# Designing a minibinder for a SiaC family protein

The surface our binder covers is mostly helical. A polar patch, where a loop runs into a helix, lies beside a stretch of aromatic and aliphatic side chains with charged residues around its rim. It belongs to a SiaC family regulatory phosphoprotein domain-containing protein from Salinivirgaceae.

The target sequence, possibly one domain of that protein: MIFNEGDHHKPSIKFDKETGTLSVTGSSYPENAEKVYYPVLDWLSEFDFGQTPKMILHISLKYYNTATSKKLFEIIKKYNQAWKNGQKTEIRWEYMSDDEDMFESGRYYSELVEVPFHFIEIPD

The starting minibinder, 93 residues long: MTKEEREEKRAELFIELLKKIAGKSKEEQDEEAYKFLDEVGKETGVNGNQMMIVFLALRDNLDDSTAVKEHLEKHGYDVEAVKEAFKEVIKNQ

Predicted structure:
């Protein structure tokens, strides 16, 4: 299921039913973050997190702006609420090994929620 | 800029942000925050996304909490200055 194809300024946003993985990939600094993220947030509002053994949010962004920061927090909070409700959810946060800011940004989210984060270091 | 200098600058900029958006609607606060924090990142190299997350945690989800206070202390924010400036952010909302 594809929520956004992505380009230089907008992330690819896709759900893989076989793995239970929602992926946000590329770079994200759209002029209208609401338009880009509304479809996936609307879908998540009705989503049954219990339909698979584990529901994964995979974040793999090279760059994102502060409007995206808010949207990512909204998505992460839905995964966190499902976790608190007893569902199996997790966040996978990718970062390049030389990108300390990206690692720290993921850590900021992880410190403010209960859903488990797995940090994935990508070598340069 | 050293890690300590970057943390001190971030703490100062966060207070500046809170003062800049005081008294505005939630929508206006968001738009001003996006503009301010993205510009700061370009001008100073201090990452605005981290400050945005802290702001959202304070305003929208975590009005008590020990977790937010501990997060502020861990990352070099002045907790009392943040509390004082934040009173004006939520005043008249």
């Amino acid at each position: 299921m594809i929520f956004n194809e992505g380009d230089h300024h907008k992330p690819s946003i896709k759900f893989d039913k076989e793995t239970g993985t929602l992926s946000v990939t590329g770079s994200s600094y759209p002029e209208n973050a609401e338009k880009v993220y509304y479809p996936v947030l609307d879908w998540l509002s009705e989503f049954d997190f219990g339909q698979t053994p584990k529901m994964i949010l995979h974040i793999s962004l090279k760059y994102y702006n502060t409007a995206t920061s808010k949207k990512l927090f909204e998505i992460i909070k839905k995964y966190n609420q499902a976790w608190k409700n007893g569902q199996k959810t997790e966040i996978r946060w990718e970062y390049m090994s030389d990108d300390e800011d990206m690692f720290e940004s993921g850590r900021y989210y992880s410190e403010l929620v209960e859903v488990p984060f797995h940090f994935i270091e990508i070598p340069d | 800029m050293t890690k300590e200098e970057r943390e001190e600058k971030r703490a100062e900029l966060f207070i500046e942000l809170l003062k800049k958006i005081a008294g505005k609607s939630k929508e206006e606060q968001d738009e001003e925050a996006y503009k301010f924090l993205d510009e700061v990142g370009k001008e100073t190299g201090v990452n605005g996304n981290q400050m945005m997350i802290v702001f959202l945690a304070l305003r929208d989800n975590l009005d008590d909490s020990t977790a937010v206070k501990e997060h502020l202390e861990k990352h070099g924010y002045d907790v009392e200055a943040v509390k004082e400036a934040f009173k004006e952010v939520i005043k008249n909302q």

Every structure and outcome here comes from computation, and no affinity has been measured. Each candidate makes replacements in the parent sequence, the best binder so far, and is compared with it.

## 1. M52Q+A57K

In binder helix 3, M52 rests against target T66 and S69, and A57 against target F73 and L112. What happens when both turn polar?

Predicted binding is greatly reduced. Q52 loses target T66, while K57 keeps its neighbours and hydrogen-bonds to the L112 backbone. Burying polar groups probably costs more than that bond returns.

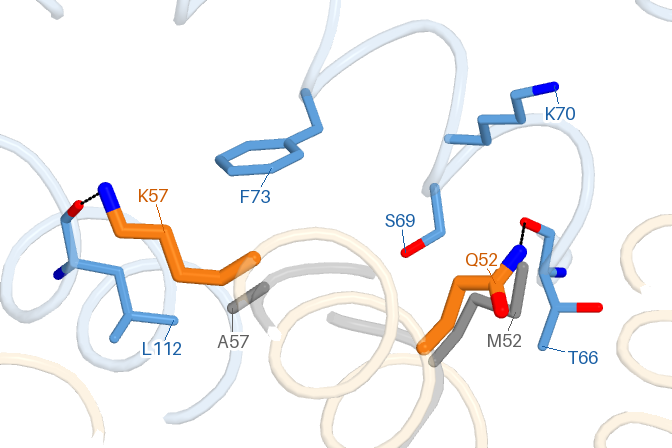
M52Q+A57K, with old side chains gray, new ones orange, and target residues including T66, S69, F73 and L112 blue. Here and below, any dashes link polar atoms that lie close in one sampled model; the description keeps to bonds found in a majority of the models.

## 2. A57W+H71M

A57 touches target F73 and L112, while H71 in helix 4 meets target Y108, E111 and L112. How do tryptophan and methionine compare?

Predicted binding is essentially unchanged, so the parent sequence stays. W57 keeps alanine's partners and M71 retains only target L112. Position 57 seems to have room, though opposing effects could be cancelling.

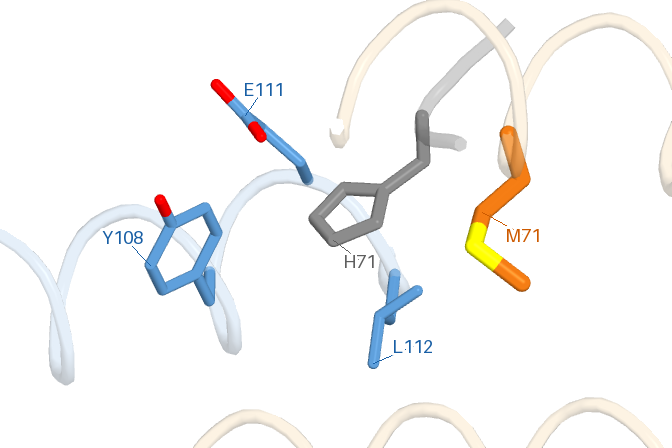
H71M beside target Y108, E111 and L112.

## 3. Y34H+N49R

Y34 in helix 2 covers target T66 and A67, and N49 in helix 3 hydrogen-bonds to the target backbone at Y64 and T66. Do other polar groups suit this patch?

Predicted affinity decreases sharply. H34 adds hydrogen bonds, but R49 gives up target T66 and S69 and reaches S105. Arginine may be too long for this niche.

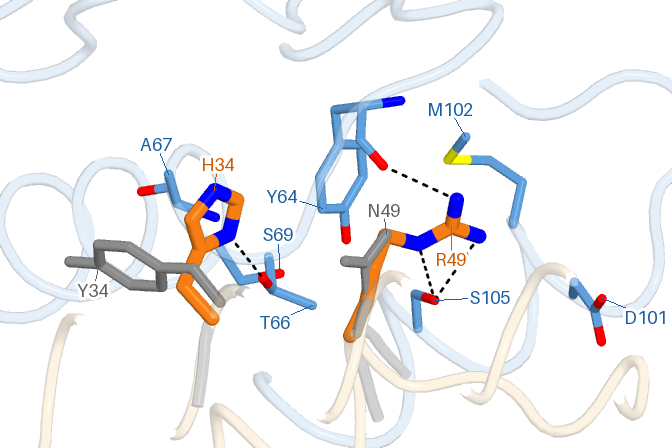
Y34H+N49R near target Y64, T66, A67 and S105.

## 4. D30E+H75L

D30 in helix 2 pairs with target K70, and H75 in helix 4 touches target Y108 and hydrogen-bonds to E111. What do a longer acid and a leucine do?

They are expected to hurt. The salt bridge survives, but neither L75 nor binder H71 now hydrogen-bonds to target E111, which may leave that acid poorly satisfied.

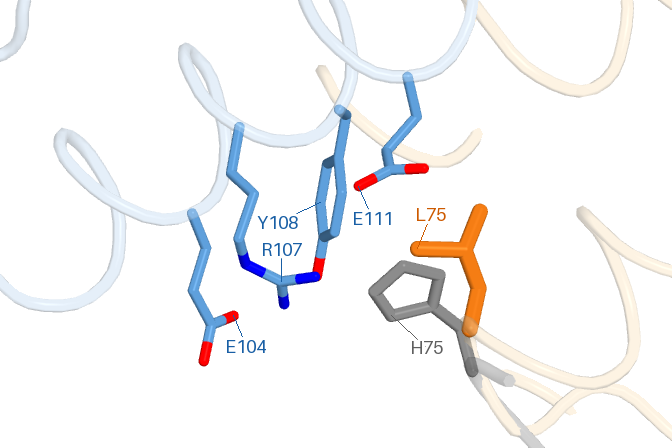
H75L with target Y108 and E111.

## 5. L37M+H71W

L37 in helix 2 touches target T66, and H71 lies against target Y108, E111 and L112. How do a flexible chain and a larger ring fare?

This candidate is predicted to bind far more weakly. Both keep their partners, yet binder Y34 and D38 lose hydrogen bonding to target T66. Perhaps the bulky ring shifts the whole binder.

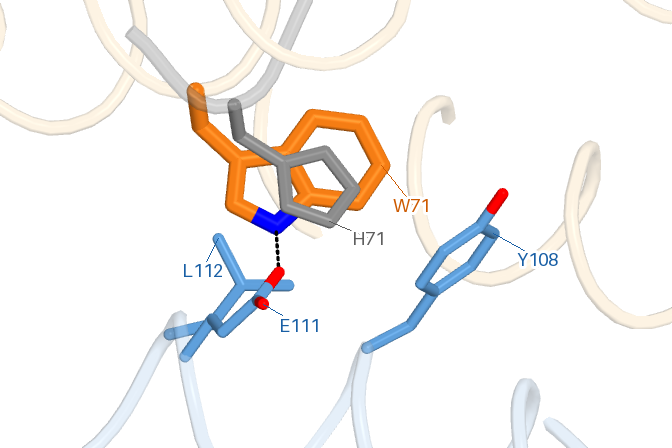
H71W against target Y108, E111 and L112.

## 6. Y34L+N61Y

Y34 covers target T66 and A67, whereas loop residue N61 has no lasting partner. What if we remove one ring and add another?

The pair is predicted to be very harmful. Y61 reaches target F73 and K77, but position 34 loses its backbone hydrogen bond to target T66, and binder D38 lets go too. Unsettling helix 2 may outweigh the gain.

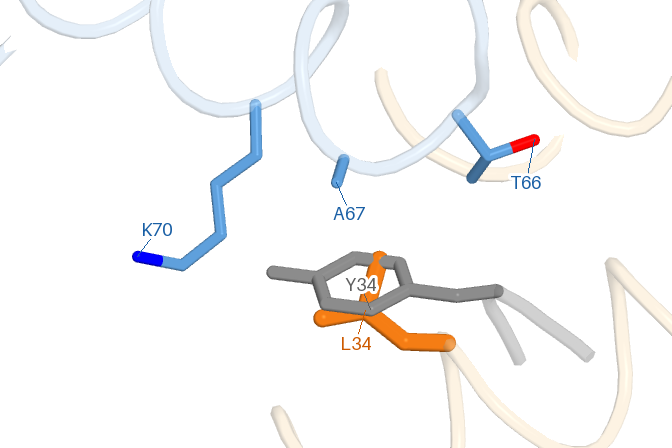
Y34L beside target T66, A67 and K70.

## 7. H71F+Y77F

H71 hydrogen-bonds to target E111, and the binder's loop residue Y77 only grazes target Y108. What does phenylalanine do in both places?

Predicted binding is improved, and this becomes the parent sequence. F71 keeps histidine's neighbours without the hydrogen bond, F77 settles against target Y108, and binder I53 gains target F73 and S105. Better nonpolar packing is the likely reason, though neither replacement can be credited alone.

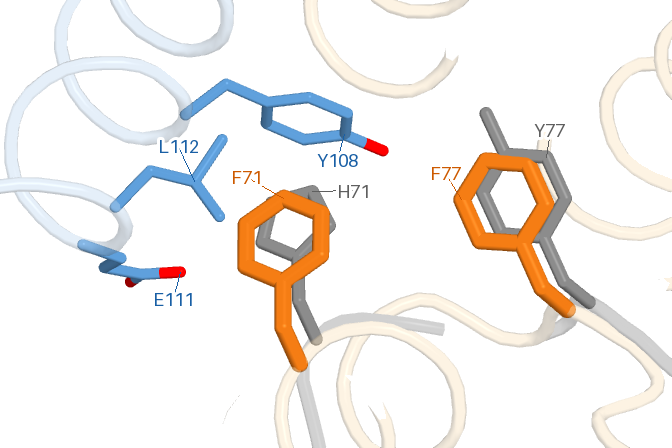
H71F+Y77F with target Y108, E111 and L112.

## 8. Q50E+I53M+F77Y

In helix 3, Q50 meets target D101, E104 and Y108, and I53 nestles among target F73, S105, Y108 and Y109. What if both change while F77, against target Y108, reverts?

Predicted affinity decreases. E50 keeps only target Y108, M53 loses target F73 and S105, and Y77 disengages. Looser packing and an acid placed among acids could both contribute.

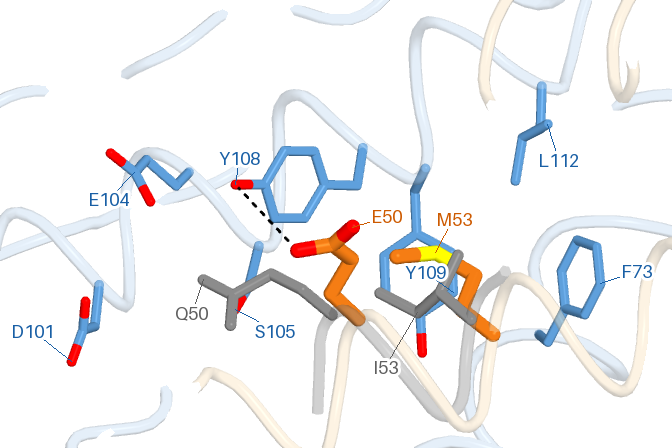
Q50E+I53M among target F73, D101, E104 and Y108.

## 9. D30N+Y34L+K74V

D30 and helix 4's K74 form salt bridges with target K70 and E111 respectively, and Y34 covers target T66 and A67. What follows from removing both charges and the ring?

The candidate is predicted to bind more weakly. L34 holds its place, but both bridges vanish, plausibly loosening the rim.

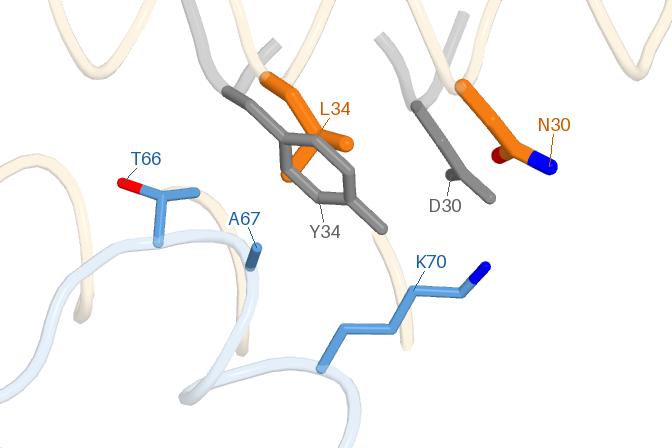
D30N+Y34L near target T66, A67 and K70.

## 10. R6Y+F71W

R6 in helix 1 pairs with target E100, and F71 lies against target Y108, E111 and L112. Do tyrosine and tryptophan suit these sites?

Predicted binding is reduced. Y6 finds no stable partner, while W71 adds a hydrogen bond to target E111. The lost salt bridge or tryptophan's bulk may be responsible.

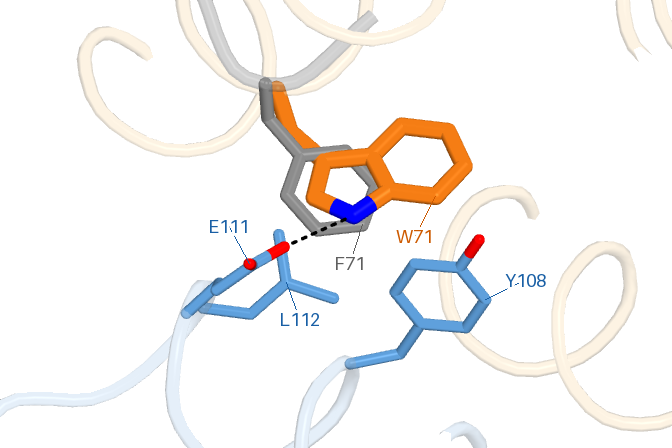
F71W beside target Y108, E111 and L112.

## 11. R10V+I53M+K74R

R10 in helix 1 engages target E104 and Y108, I53 sits among the target's aromatic rings, and K74 pairs with target E111. What do you expect from replacing all three?

Predicted affinity decreases steeply. R74 preserves its bridge, but V10 loses contact and M53 again misses target F73 and S105. Isoleucine's branched shape may fit better.

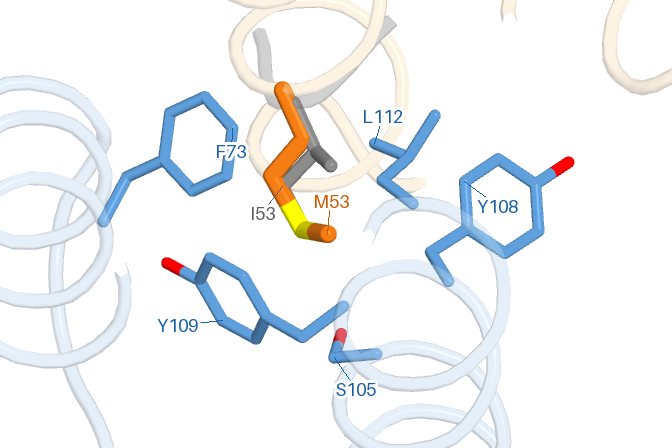
I53M among target F73, S105, Y108 and Y109.

## 12. R6V+I53R+D60N

R6 and helix 3's D60 pair with target E100 and K77 respectively, while I53 touches target F73, Y108 and Y109. Suppose charge leaves the rim and appears in the centre?

This is expected to hurt badly. The binder cannot be placed reliably, so there are no contacts to interpret. Burying arginine is one plausible cause.

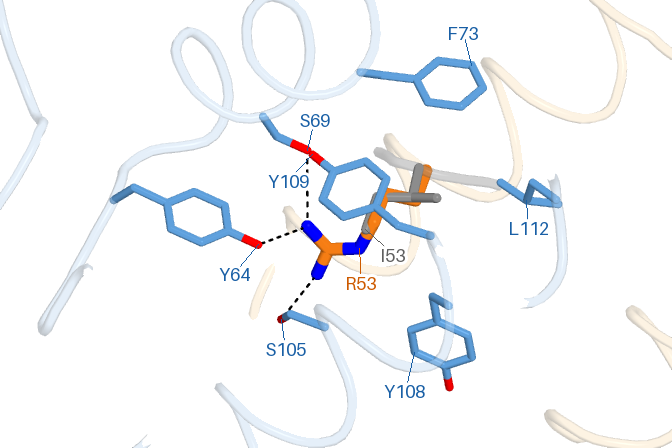
I53R with target F73, Y108 and Y109.

## 13. D38N+M52E+K74L

D38 in helix 2 hydrogen-bonds to target T66, M52 touches target T66 and S69, and K74 pairs with target E111. How does redistributing charge here play out?

Predicted binding is strongly reduced. N38 and L74 hardly reach their partners, while E52 occupies methionine's site, where a charge is probably costly to shield from water.

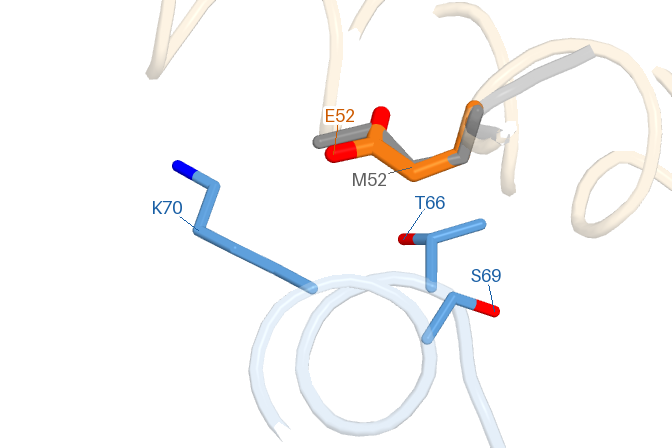
M52E beside target T66, S69 and K70.

## 14. R10K+L62V+F77M

R10 engages target E104 and Y108, loop residue L62 brushes target L112, and F77 leans on target Y108. Do fairly conservative replacements matter?

Together they are predicted to be harmful. K10 keeps only the bond to target Y108, and neither V62 nor M77 holds a contact. Binder I53 also loosens, suggesting that F77 supports nearby packing.

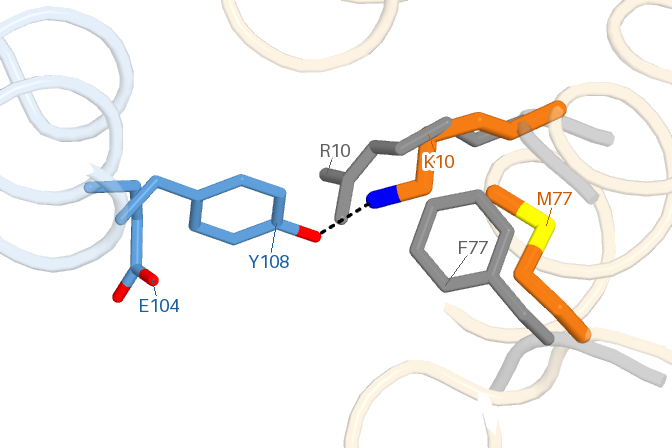
R10K+F77M near target E104 and Y108.

## 15. Q50L+V54P+N61F

Q50 hydrogen-bonds to the target's D101 backbone, V54 in helix 3 touches target Y108, and N61 is unengaged. What do leucine, proline and phenylalanine bring?

Predicted affinity increases, and all three enter the parent sequence. L50 lies across target E104, S105 and Y108, P54 keeps valine's partner, and F61 reaches target F73 and K77. Wider nonpolar coverage probably helps, although the separate contributions are unknown.

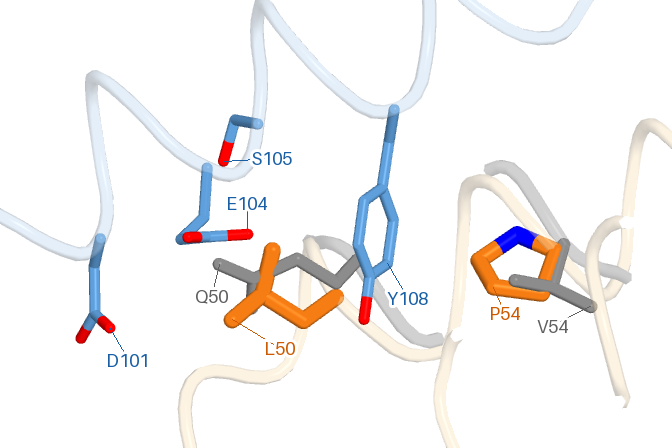
Q50L+V54P with target D101, E104, S105 and Y108.

## 16. R10K+D38E

R10 hydrogen-bonds to target Y108, and D38 to target T66. What if the charges stay but the shapes change?

The pair is predicted to be harmless, but is not carried forward. K10 keeps its bond, E38 loses target T66, and binder K3 pairs with target E100. The D38 bonds therefore appear dispensable, or at least open to compensation.

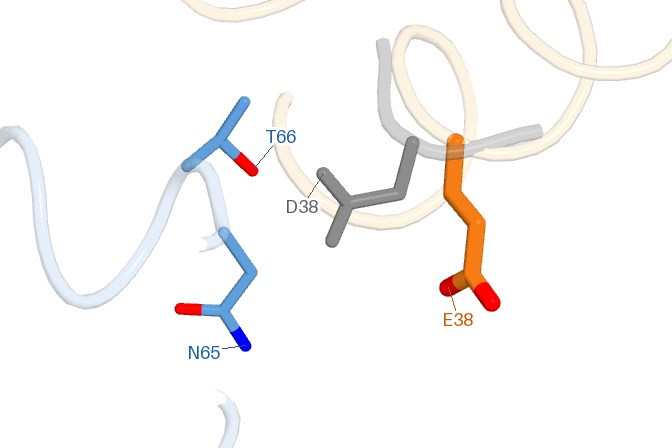
D38E near target N65 and T66.

## 17. P54E+F71I

P54 and F71 both touch target Y108, with F71 extending to target E111 and L112. How do an acid and a branched chain compare?

Predicted binding is reduced. Each new residue touches only target Y108. Isoleucine's shorter reach, or charge beside the ring, may explain the loss.

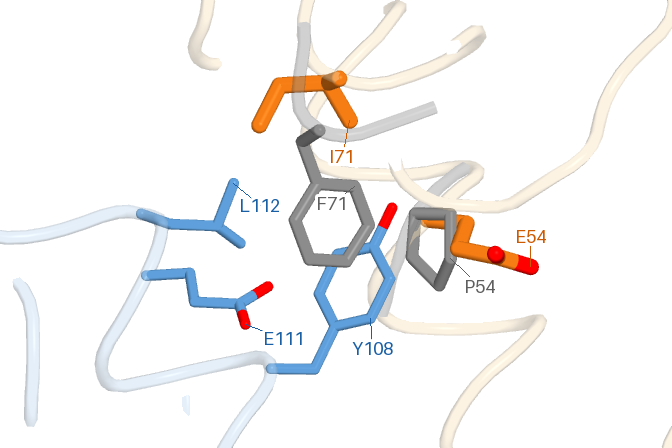
P54E+F71I beside target Y108, E111 and L112.

## 18. D38T+L50K+A57T

D38 bonds to target T66, L50 spans target E104, S105 and Y108, and A57 faces target F73 and L112. What comes of two threonines and a lysine?

The candidate is predicted to bind much more weakly, with no dependable arrangement whose contacts could explain why. Polar groups at 50 and 57 may disrupt the nonpolar face.

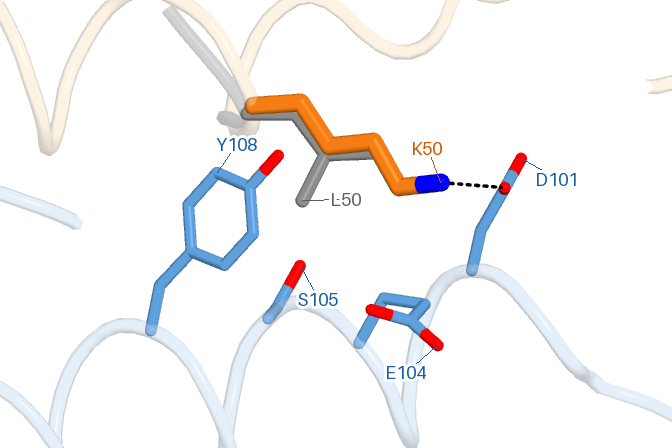
L50K with target D101, E104, S105 and Y108.

## 19. G48A+N49Q+K74M

G48 in helix 3 skims target T66, N49 bonds to the target backbone at Y64 and T66, and K74 pairs with target E111. What do two small extensions and a lost charge add up to?

Predicted binding is about unchanged, and the parent sequence stands. A48 remains peripheral, Q49 hydrogen-bonds to target Y64 and S69, and M74 loses the bridge. New bonds from binder R6 and N47 to target D101 may compensate.

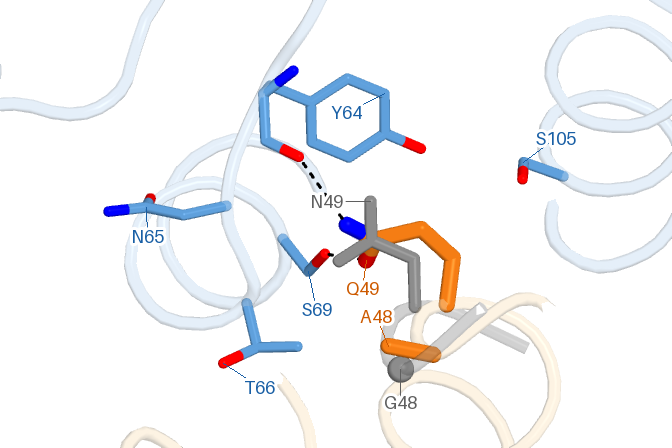
G48A+N49Q near target Y64, T66, S69 and S105.

## What this target wants

The best design overall is candidate 15, carrying Q50L+V54P+N61F+H71F+Y77F: MTKEEREEKRAELFIELLKKIAGKSKEEQDEEAYKFLDEVGKETGVNGNLMMIPFLALRDFLDDSTAVKEFLEKHGFDVEAVKEAFKEVIKNQ

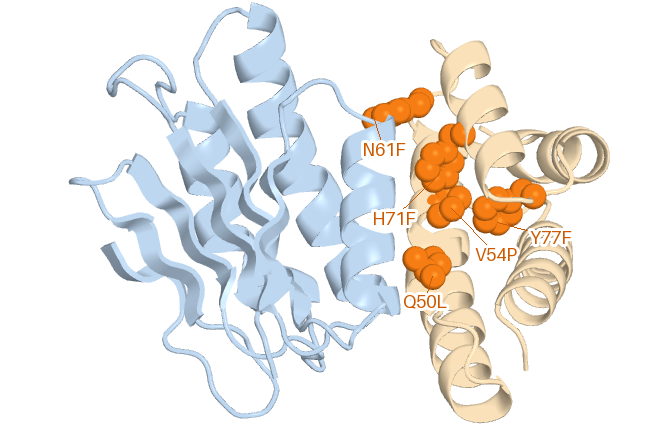
The final complex, with the target pale blue, the binder pale orange and side chains that differ from the start as orange spheres.

The predictions favor a broad nonpolar face over target F73, Y108, Y109 and L112. Binder helix 3 supplies L50, the branched I53, P54, L56 and A57, flanked by phenylalanines at 61, 71 and 77. Because replacements come in groups, preferences at single positions remain inferences.

Around target Y64, T66 and S69, the favored designs keep binder Y34, L37 and M52, with an amide at 49 to bond to the target backbone. At the rim they keep D30 facing target K70, H75 facing target E111, and a basic residue at 10. The contacts of binder D38 and K74 appear more negotiable.

The predictions argue against charged or polar replacements at 50, 52, 53, 54 and 57, methionine at 53, arginine at 49, and tryptophan or isoleucine at 71. On this surface they favor extending well-fitted nonpolar contact over simply adding hydrogen bonds.